The target is a PIN domain-containing protein from Pseudomonadota.

Target sequence: MPNLPFPRVVLDTNTVMALWLFEDPALARLRDAIEVRQFTLVTRADALDELRHVLAYRQFGVAAERQAAILTGYAARVTLLPDRDGPALVDAPAQALPALPLCRDRDDQKFLEIARDGEASHLISRDKALLKLNRHRLLRSLFAVLTPENFAQAFASR

Starting minibinder sequence: MSGEEFDKLAYKFAAEMLKKAEEYVELSLEEFQRVFKEKFIEHAKREGVSLEDDNVKSYLDENNINAAAYLTYEMFKQMVKEARARQ

All structures and effects on binding described here are computed predictions, not measurements.

Suppose the binder receives Leu18Lys. What happens to binding? It is predicted to decrease sharply. In the binder's first helix, Leu18 rests against target Ala64 and Glu65, whereas the lysine candidate cannot be placed reliably on the target. A positive charge near Glu65 might look attractive, but the result suggests that nonpolar packing matters more here.

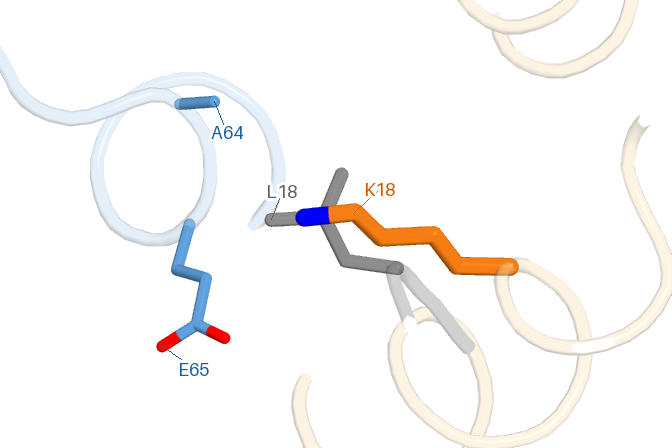
Leu18Lys beside target Ala64 and Glu65, with the old side chain in gray, the new one in orange and target residues in blue. Each close-up shows one of several predicted models, with close polar atoms joined by dashes; some don't hold up in repeat predictions, and the text doesn't count them.

Is the Met75Val candidate a stronger or weaker binder than the starting design? Much stronger, by prediction. Met75, in the binder's fourth helix, lies against target Gln67 and Ala68; valine meets Arg52, Ala64 and Gln67. Elsewhere, binder Tyr70 gains a hydrogen bond to target Asp49, while binder Asn64 loses one to the backbone of target Ala76. The shorter, branched side chain may let the helix settle more snugly. This candidate becomes the parent sequence, on which further changes are made.

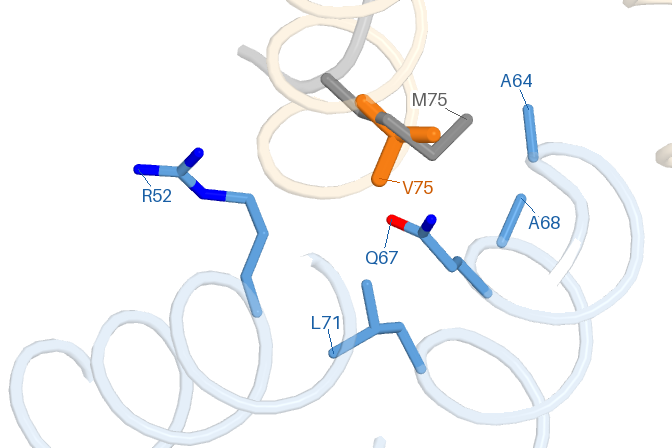
Met75Val among target Arg52, Ala64, Gln67, Ala68 and Leu71.

Does Tyr11Leu improve or worsen binding to the target? Neither; it looks neutral in the prediction. Both side chains reach from the first helix to target Glu65, Arg66 and Ala69, so leucine apparently supplies enough of the ring's packing. Binder Asp7 also comes near the similarly charged target Glu35. The parent sequence keeps its tyrosine.

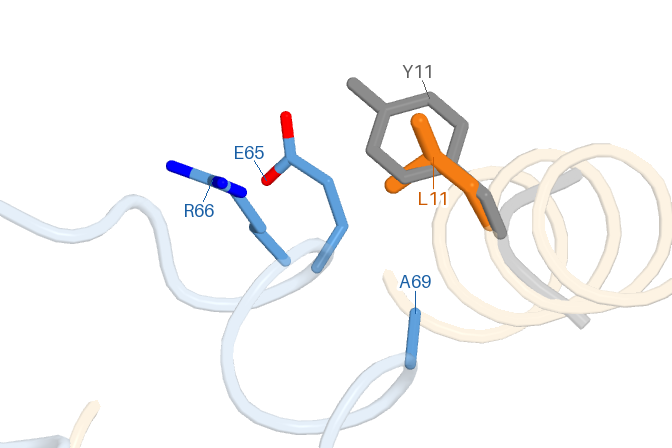
Tyr11Leu with target Glu65, Arg66 and Ala69.

Does the Asp7Tyr candidate hold on to the target more tightly? Seemingly not; its modelled grip loosens greatly. Asp7, in the first helix, forms a salt bridge with target Arg77. Tyrosine trades this for packing against target Ala69 and Ile70, while target Thr72 gains contacts with binder Ala10 and Tyr59 and loses one with binder Ala68. The new contacts evidently do not repay the loss of the charge pair, and Asp7 stays.

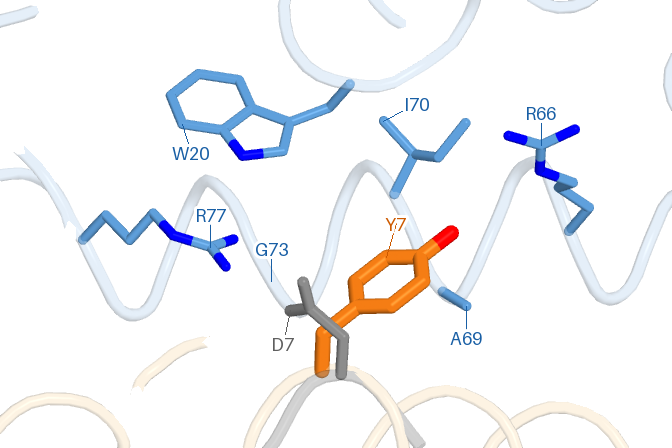
Asp7Tyr with target residues including Ala69, Ile70 and Arg77.

Does Leu71Val strengthen the binder's hold on the target? No, predicted binding gets far weaker. From the fourth helix, binder Leu71 nestles against the target's Leu48, Arg52 and Leu71. With valine, no dependable bound arrangement emerges. Valine is also hydrophobic but is a carbon shorter, and probably cannot reach far enough into this largely nonpolar patch. The change is dropped.

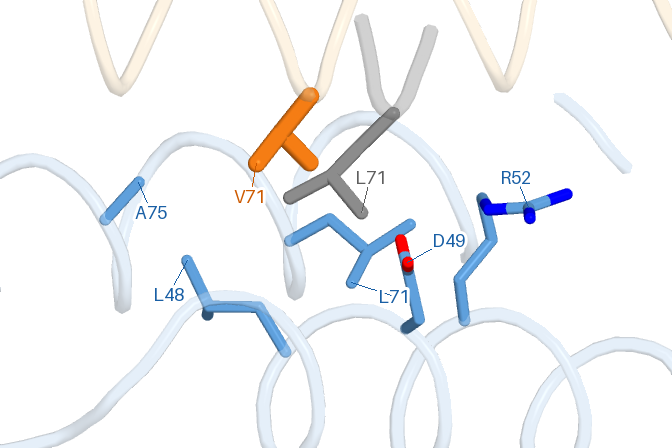
Binder Leu71Val facing target Leu48, Asp49, Arg52, Leu71 and Ala75.

Does binding rise after Ser58Leu? No, it is computed to fall steeply. Ser58, in the third helix, hydrogen-bonds to the backbone of target Ala76. Leucine leans on target Ala76 and Arg77 but has no hydroxyl to offer, and binder Ala68 loses touch with target Thr72. A small polar side chain seems to suit this stretch of target backbone, so serine remains.

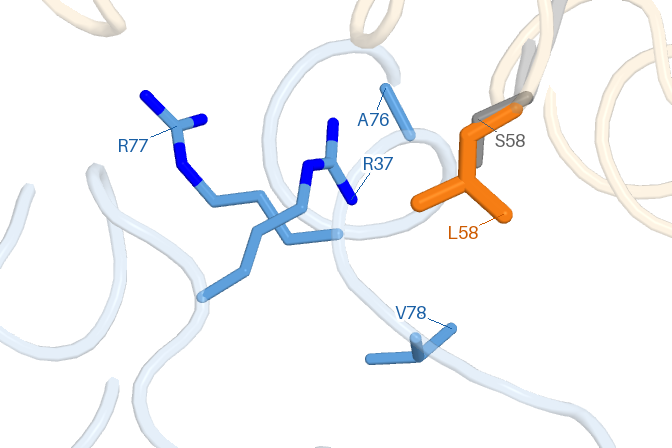
Ser58Leu near target Arg37, Ala76, Arg77 and Val78.

If Val75His is introduced, what happens to binding? A large decrease is predicted. Binder Val75 fits against target Arg52, Ala64 and Gln67, while the histidine candidate finds no convincing position on the target. Since valine also outperforms methionine, the site appears to prefer a compact nonpolar group to either a long chain or a polar ring. Valine is retained.

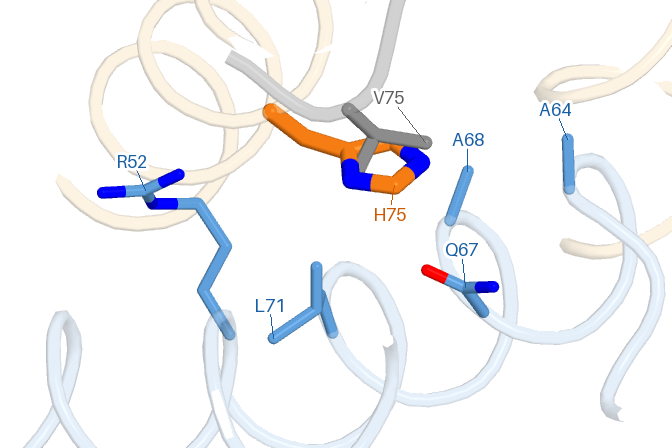
Val75His among target Arg52, Ala64, Gln67, Ala68 and Leu71.

Is the Ala14Tyr candidate a stronger or weaker binder than the parent sequence? Far weaker, according to the prediction. Ala14, in the first helix, sits close against target Glu65 and Ala69. With tyrosine the binder's placement becomes uncertain, plausibly because a large ring is hard to accommodate where the two helices approach so closely. The parent sequence is unchanged.

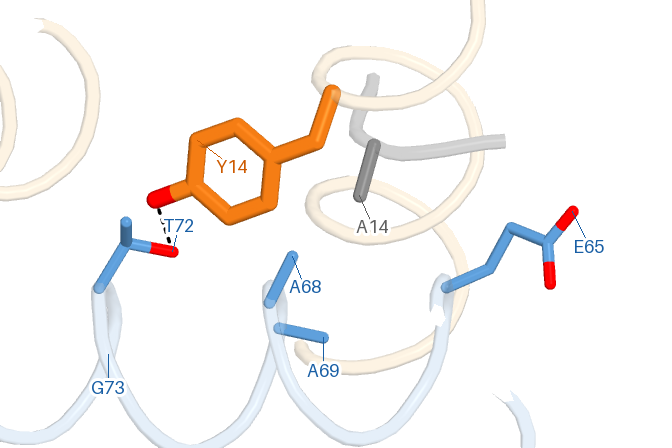
Ala14Tyr opposite target Glu65, Ala68, Ala69, Thr72 and Gly73.

Would Gly3Glu improve or worsen binding? It is expected to worsen it severely. Near the beginning of the first helix, Gly3 uses its backbone to hydrogen-bond with target Arg77. The glutamate candidate yields no trustworthy complex, so the cause is open: the added side chain may crowd that backbone contact, or its charge may be repelled by target Glu35. Glycine stays.

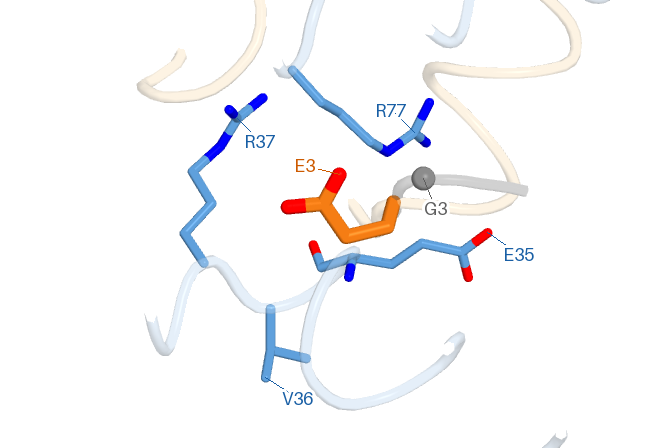
Gly3Glu near target Glu35, Val36, Arg37 and Arg77.

Does the Glu74Gly candidate grip the target more tightly? Seemingly not; its predicted hold loosens. Glu74, in the fourth helix, lies along target Arg52, which glycine hardly reaches. Removing the side chain sacrifices packing and a complementary charge, and glycine's flexibility may also unsettle the helix. The change is not kept.

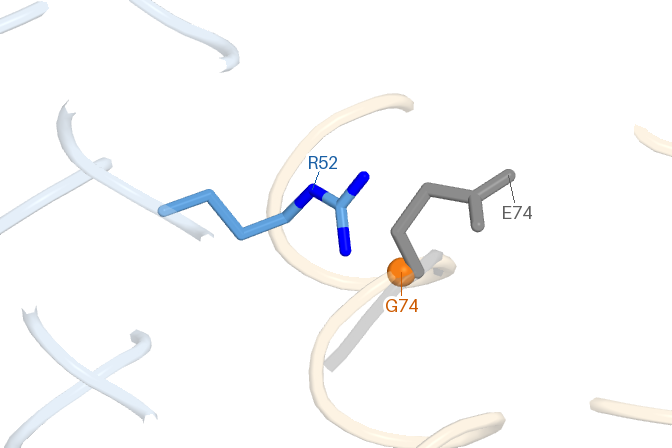
Glu74Gly beside target Arg52.

Does Glu74Tyr strengthen how the binder holds the target? No, computed binding gets much weaker. In place of glutamate's contact with target Arg52, there is no reliable bound structure to inspect. Taken with the glycine result, this suggests that merely filling the space is insufficient, and that a flexible, acidic side chain suits the arginine. Glu74 remains.

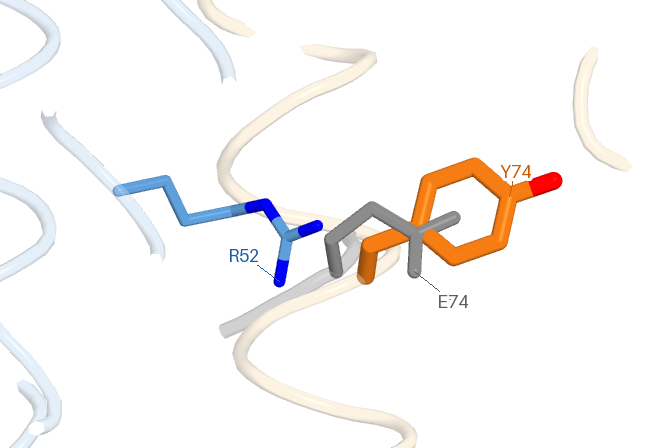
Glu74Tyr beside target Arg52, with the candidate laid onto the pose of the parent sequence.

Does binding rise after Met79Ala? Yes, it is predicted to rise. Met79, in the fourth helix, presses on target Ala64, whereas alanine only grazes it. No new contact explains the gain. Alanine favors helices, and trimming a long side chain could ease the fit, but both explanations are conjecture. Met79Ala joins Met75Val in the parent sequence.

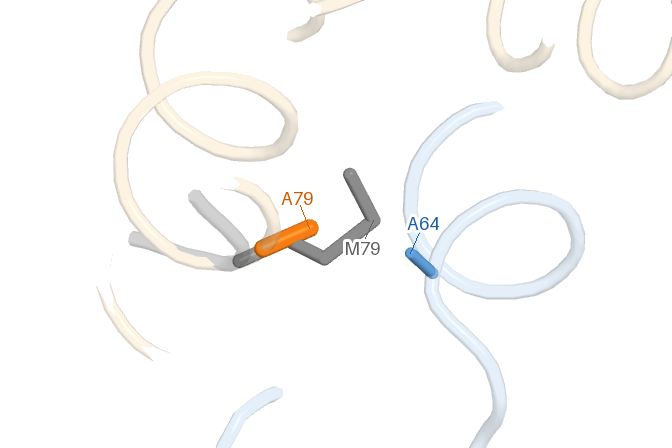
Met79Ala beside target Ala64.

Suppose Tyr59Leu is introduced. What happens to binding? It increases in the prediction. At this third-helix position, leucine keeps tyrosine's contacts with target Thr72 and Ala76. The gains lie elsewhere: binder Ala14 now meets target Ala68, and binder Asp54 rests against target Arg37 and hydrogen-bonds to it through its own backbone. The smaller side chain may allow neighboring surfaces to close together. Tyr59Leu is carried into the parent sequence.

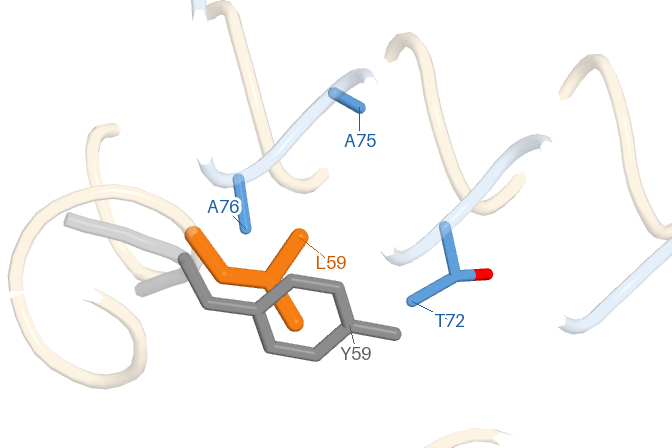
Tyr59Leu with target Thr72, Ala75 and Ala76.

Is the Tyr70Arg candidate a stronger or weaker binder than the parent sequence? Neither; the two are modelled as about on par. In the fourth helix, tyrosine's hydrogen bond to target Asp49 becomes a salt bridge, while binder Asp54 loses its backbone hydrogen bond to target Arg37. Either partner seems acceptable to Asp49, with no net reward for the charge. Tyr70 is kept.

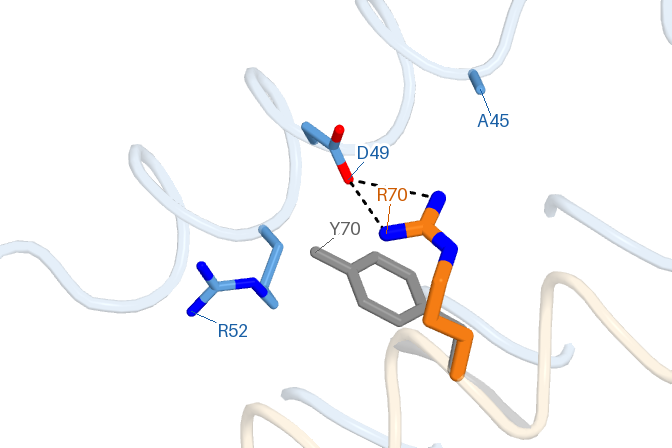
Tyr70Arg near target Ala45, Asp49 and Arg52.

Does Ala67Met improve or worsen binding to the target? Neither; the computed effect is about neutral. Ala67, in the fourth helix, only brushes target Leu48 and Leu80, while methionine settles against both and against target Ala45. The backbone hydrogen bond from binder Asp54 to target Arg37 disappears. That loss, or the cost of ordering a flexible side chain, may offset the extra packing. Alanine stays.

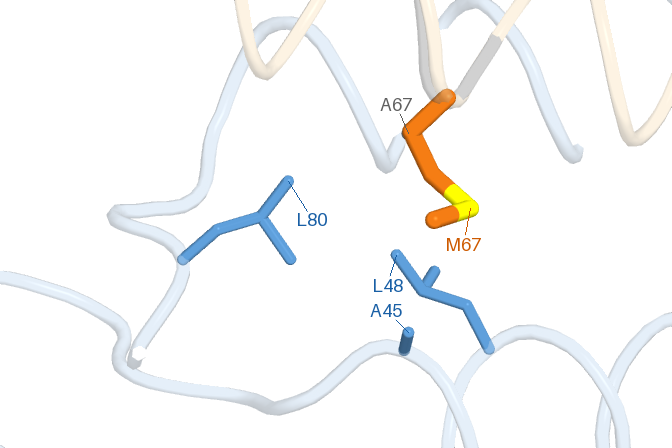
Ala67Met with target Ala45, Leu48 and Leu80.

Does Ala14Tyr tighten the hold on the target now that the parent sequence includes Tyr59Leu/Met79Ala? Seemingly not; the predicted grip loosens. Tyrosine keeps alanine's contacts with target Glu65, Ala68 and Ala69, and adds packing and a hydrogen bond with target Thr72. However, binder Leu59 parts from Thr72, and binder Asp54 loses its contacts with target Arg37. The ring appears to gain contacts at the expense of other residues, consistent with crowding in the earlier Ala14Tyr candidate. Ala14 is retained.

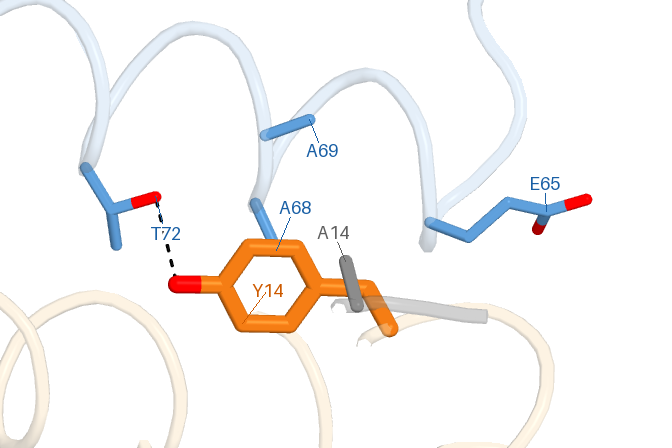
Ala14Tyr with target Glu65, Ala68, Ala69 and Thr72.

Does Phe36Tyr strengthen the binder's hold? No, predicted binding stays roughly where it was. Phe36, in the second helix, scarcely reaches target Thr72. The added hydroxyl makes a hydrogen bond to that threonine, but binder Ala68 stops packing against it. This looks like an even exchange, and the parent sequence keeps phenylalanine.

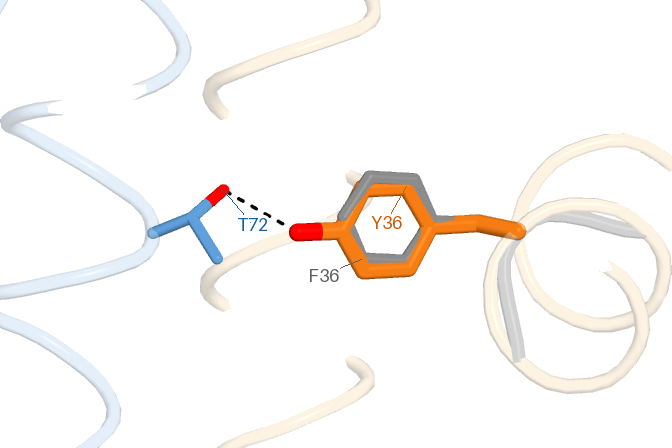
Phe36Tyr beside target Thr72.

Does binding rise after Asn63Phe? No, it is computed to stay flat. At this fourth-helix position, both side chains merely skim target Leu80, so the ring apparently finds little to pack against. Elsewhere, binder Asn64 gains packing with target Ala75, binder Asp54 loses its contacts with target Arg37, and binder Asp7 approaches the like charge of target Glu35. The change is not adopted.

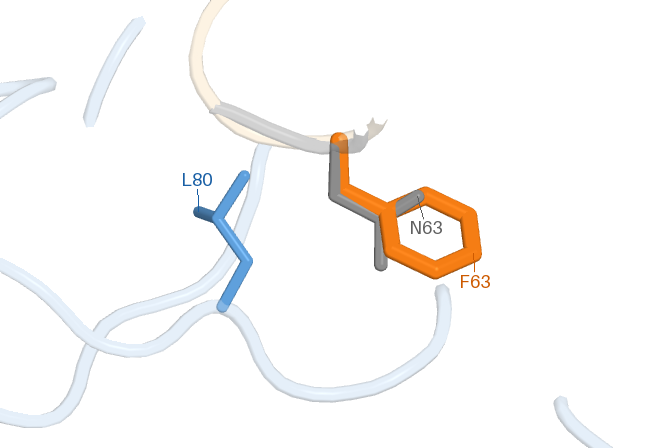
Asn63Phe beside target Leu80.

The best design in the series is Tyr59Leu/Met75Val/Met79Ala, which has a confidently modelled interface and is predicted to bind far better than the starting design.

Its sequence is: MSGEEFDKLAYKFAAEMLKKAEEYVELSLEEFQRVFKEKFIEHAKREGVSLEDDNVKSLLDENNINAAAYLTYEVFKQAVKEARARQ

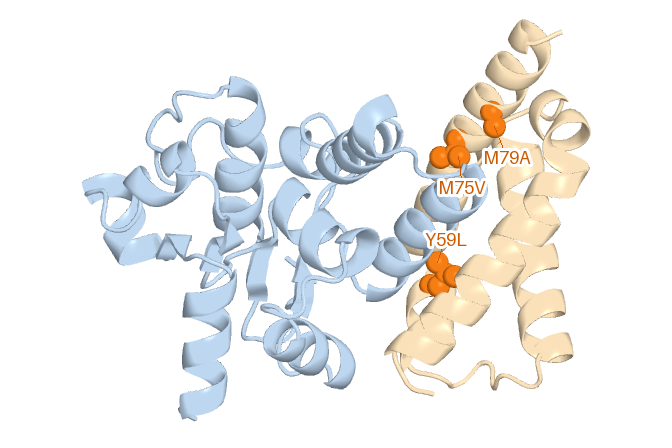
The whole complex, with the target in pale blue, the binder in pale orange and the Tyr59Leu/Met75Val/Met79Ala side chains as orange spheres.

Against this target, the predictions favor closely fitted nonpolar side chains supported by a few polar contacts. On the binder's fourth helix, that means leucine at 71 to reach target Leu48, Arg52 and Leu71, glutamate at 74 beside Arg52, compact valine at 75 and small alanine at 79. On the first helix, they favor Gly3 and Asp7 to engage target Arg77, with small Ala14 and nonpolar Leu18 against the target helix around Glu65. On the third, they favor Ser58 for its hydrogen bond to the backbone of target Ala76, and leucine over tyrosine at 59.

Binder positions 11, 36, 63, 67 and 70 tolerate the alternatives tried, without predicted gain. The predictions disfavor bulk at 14, 58 and 75, glutamate at 3, lysine at 18, a shorter side chain at 71, and loss of the acidic residues at 7 and 74.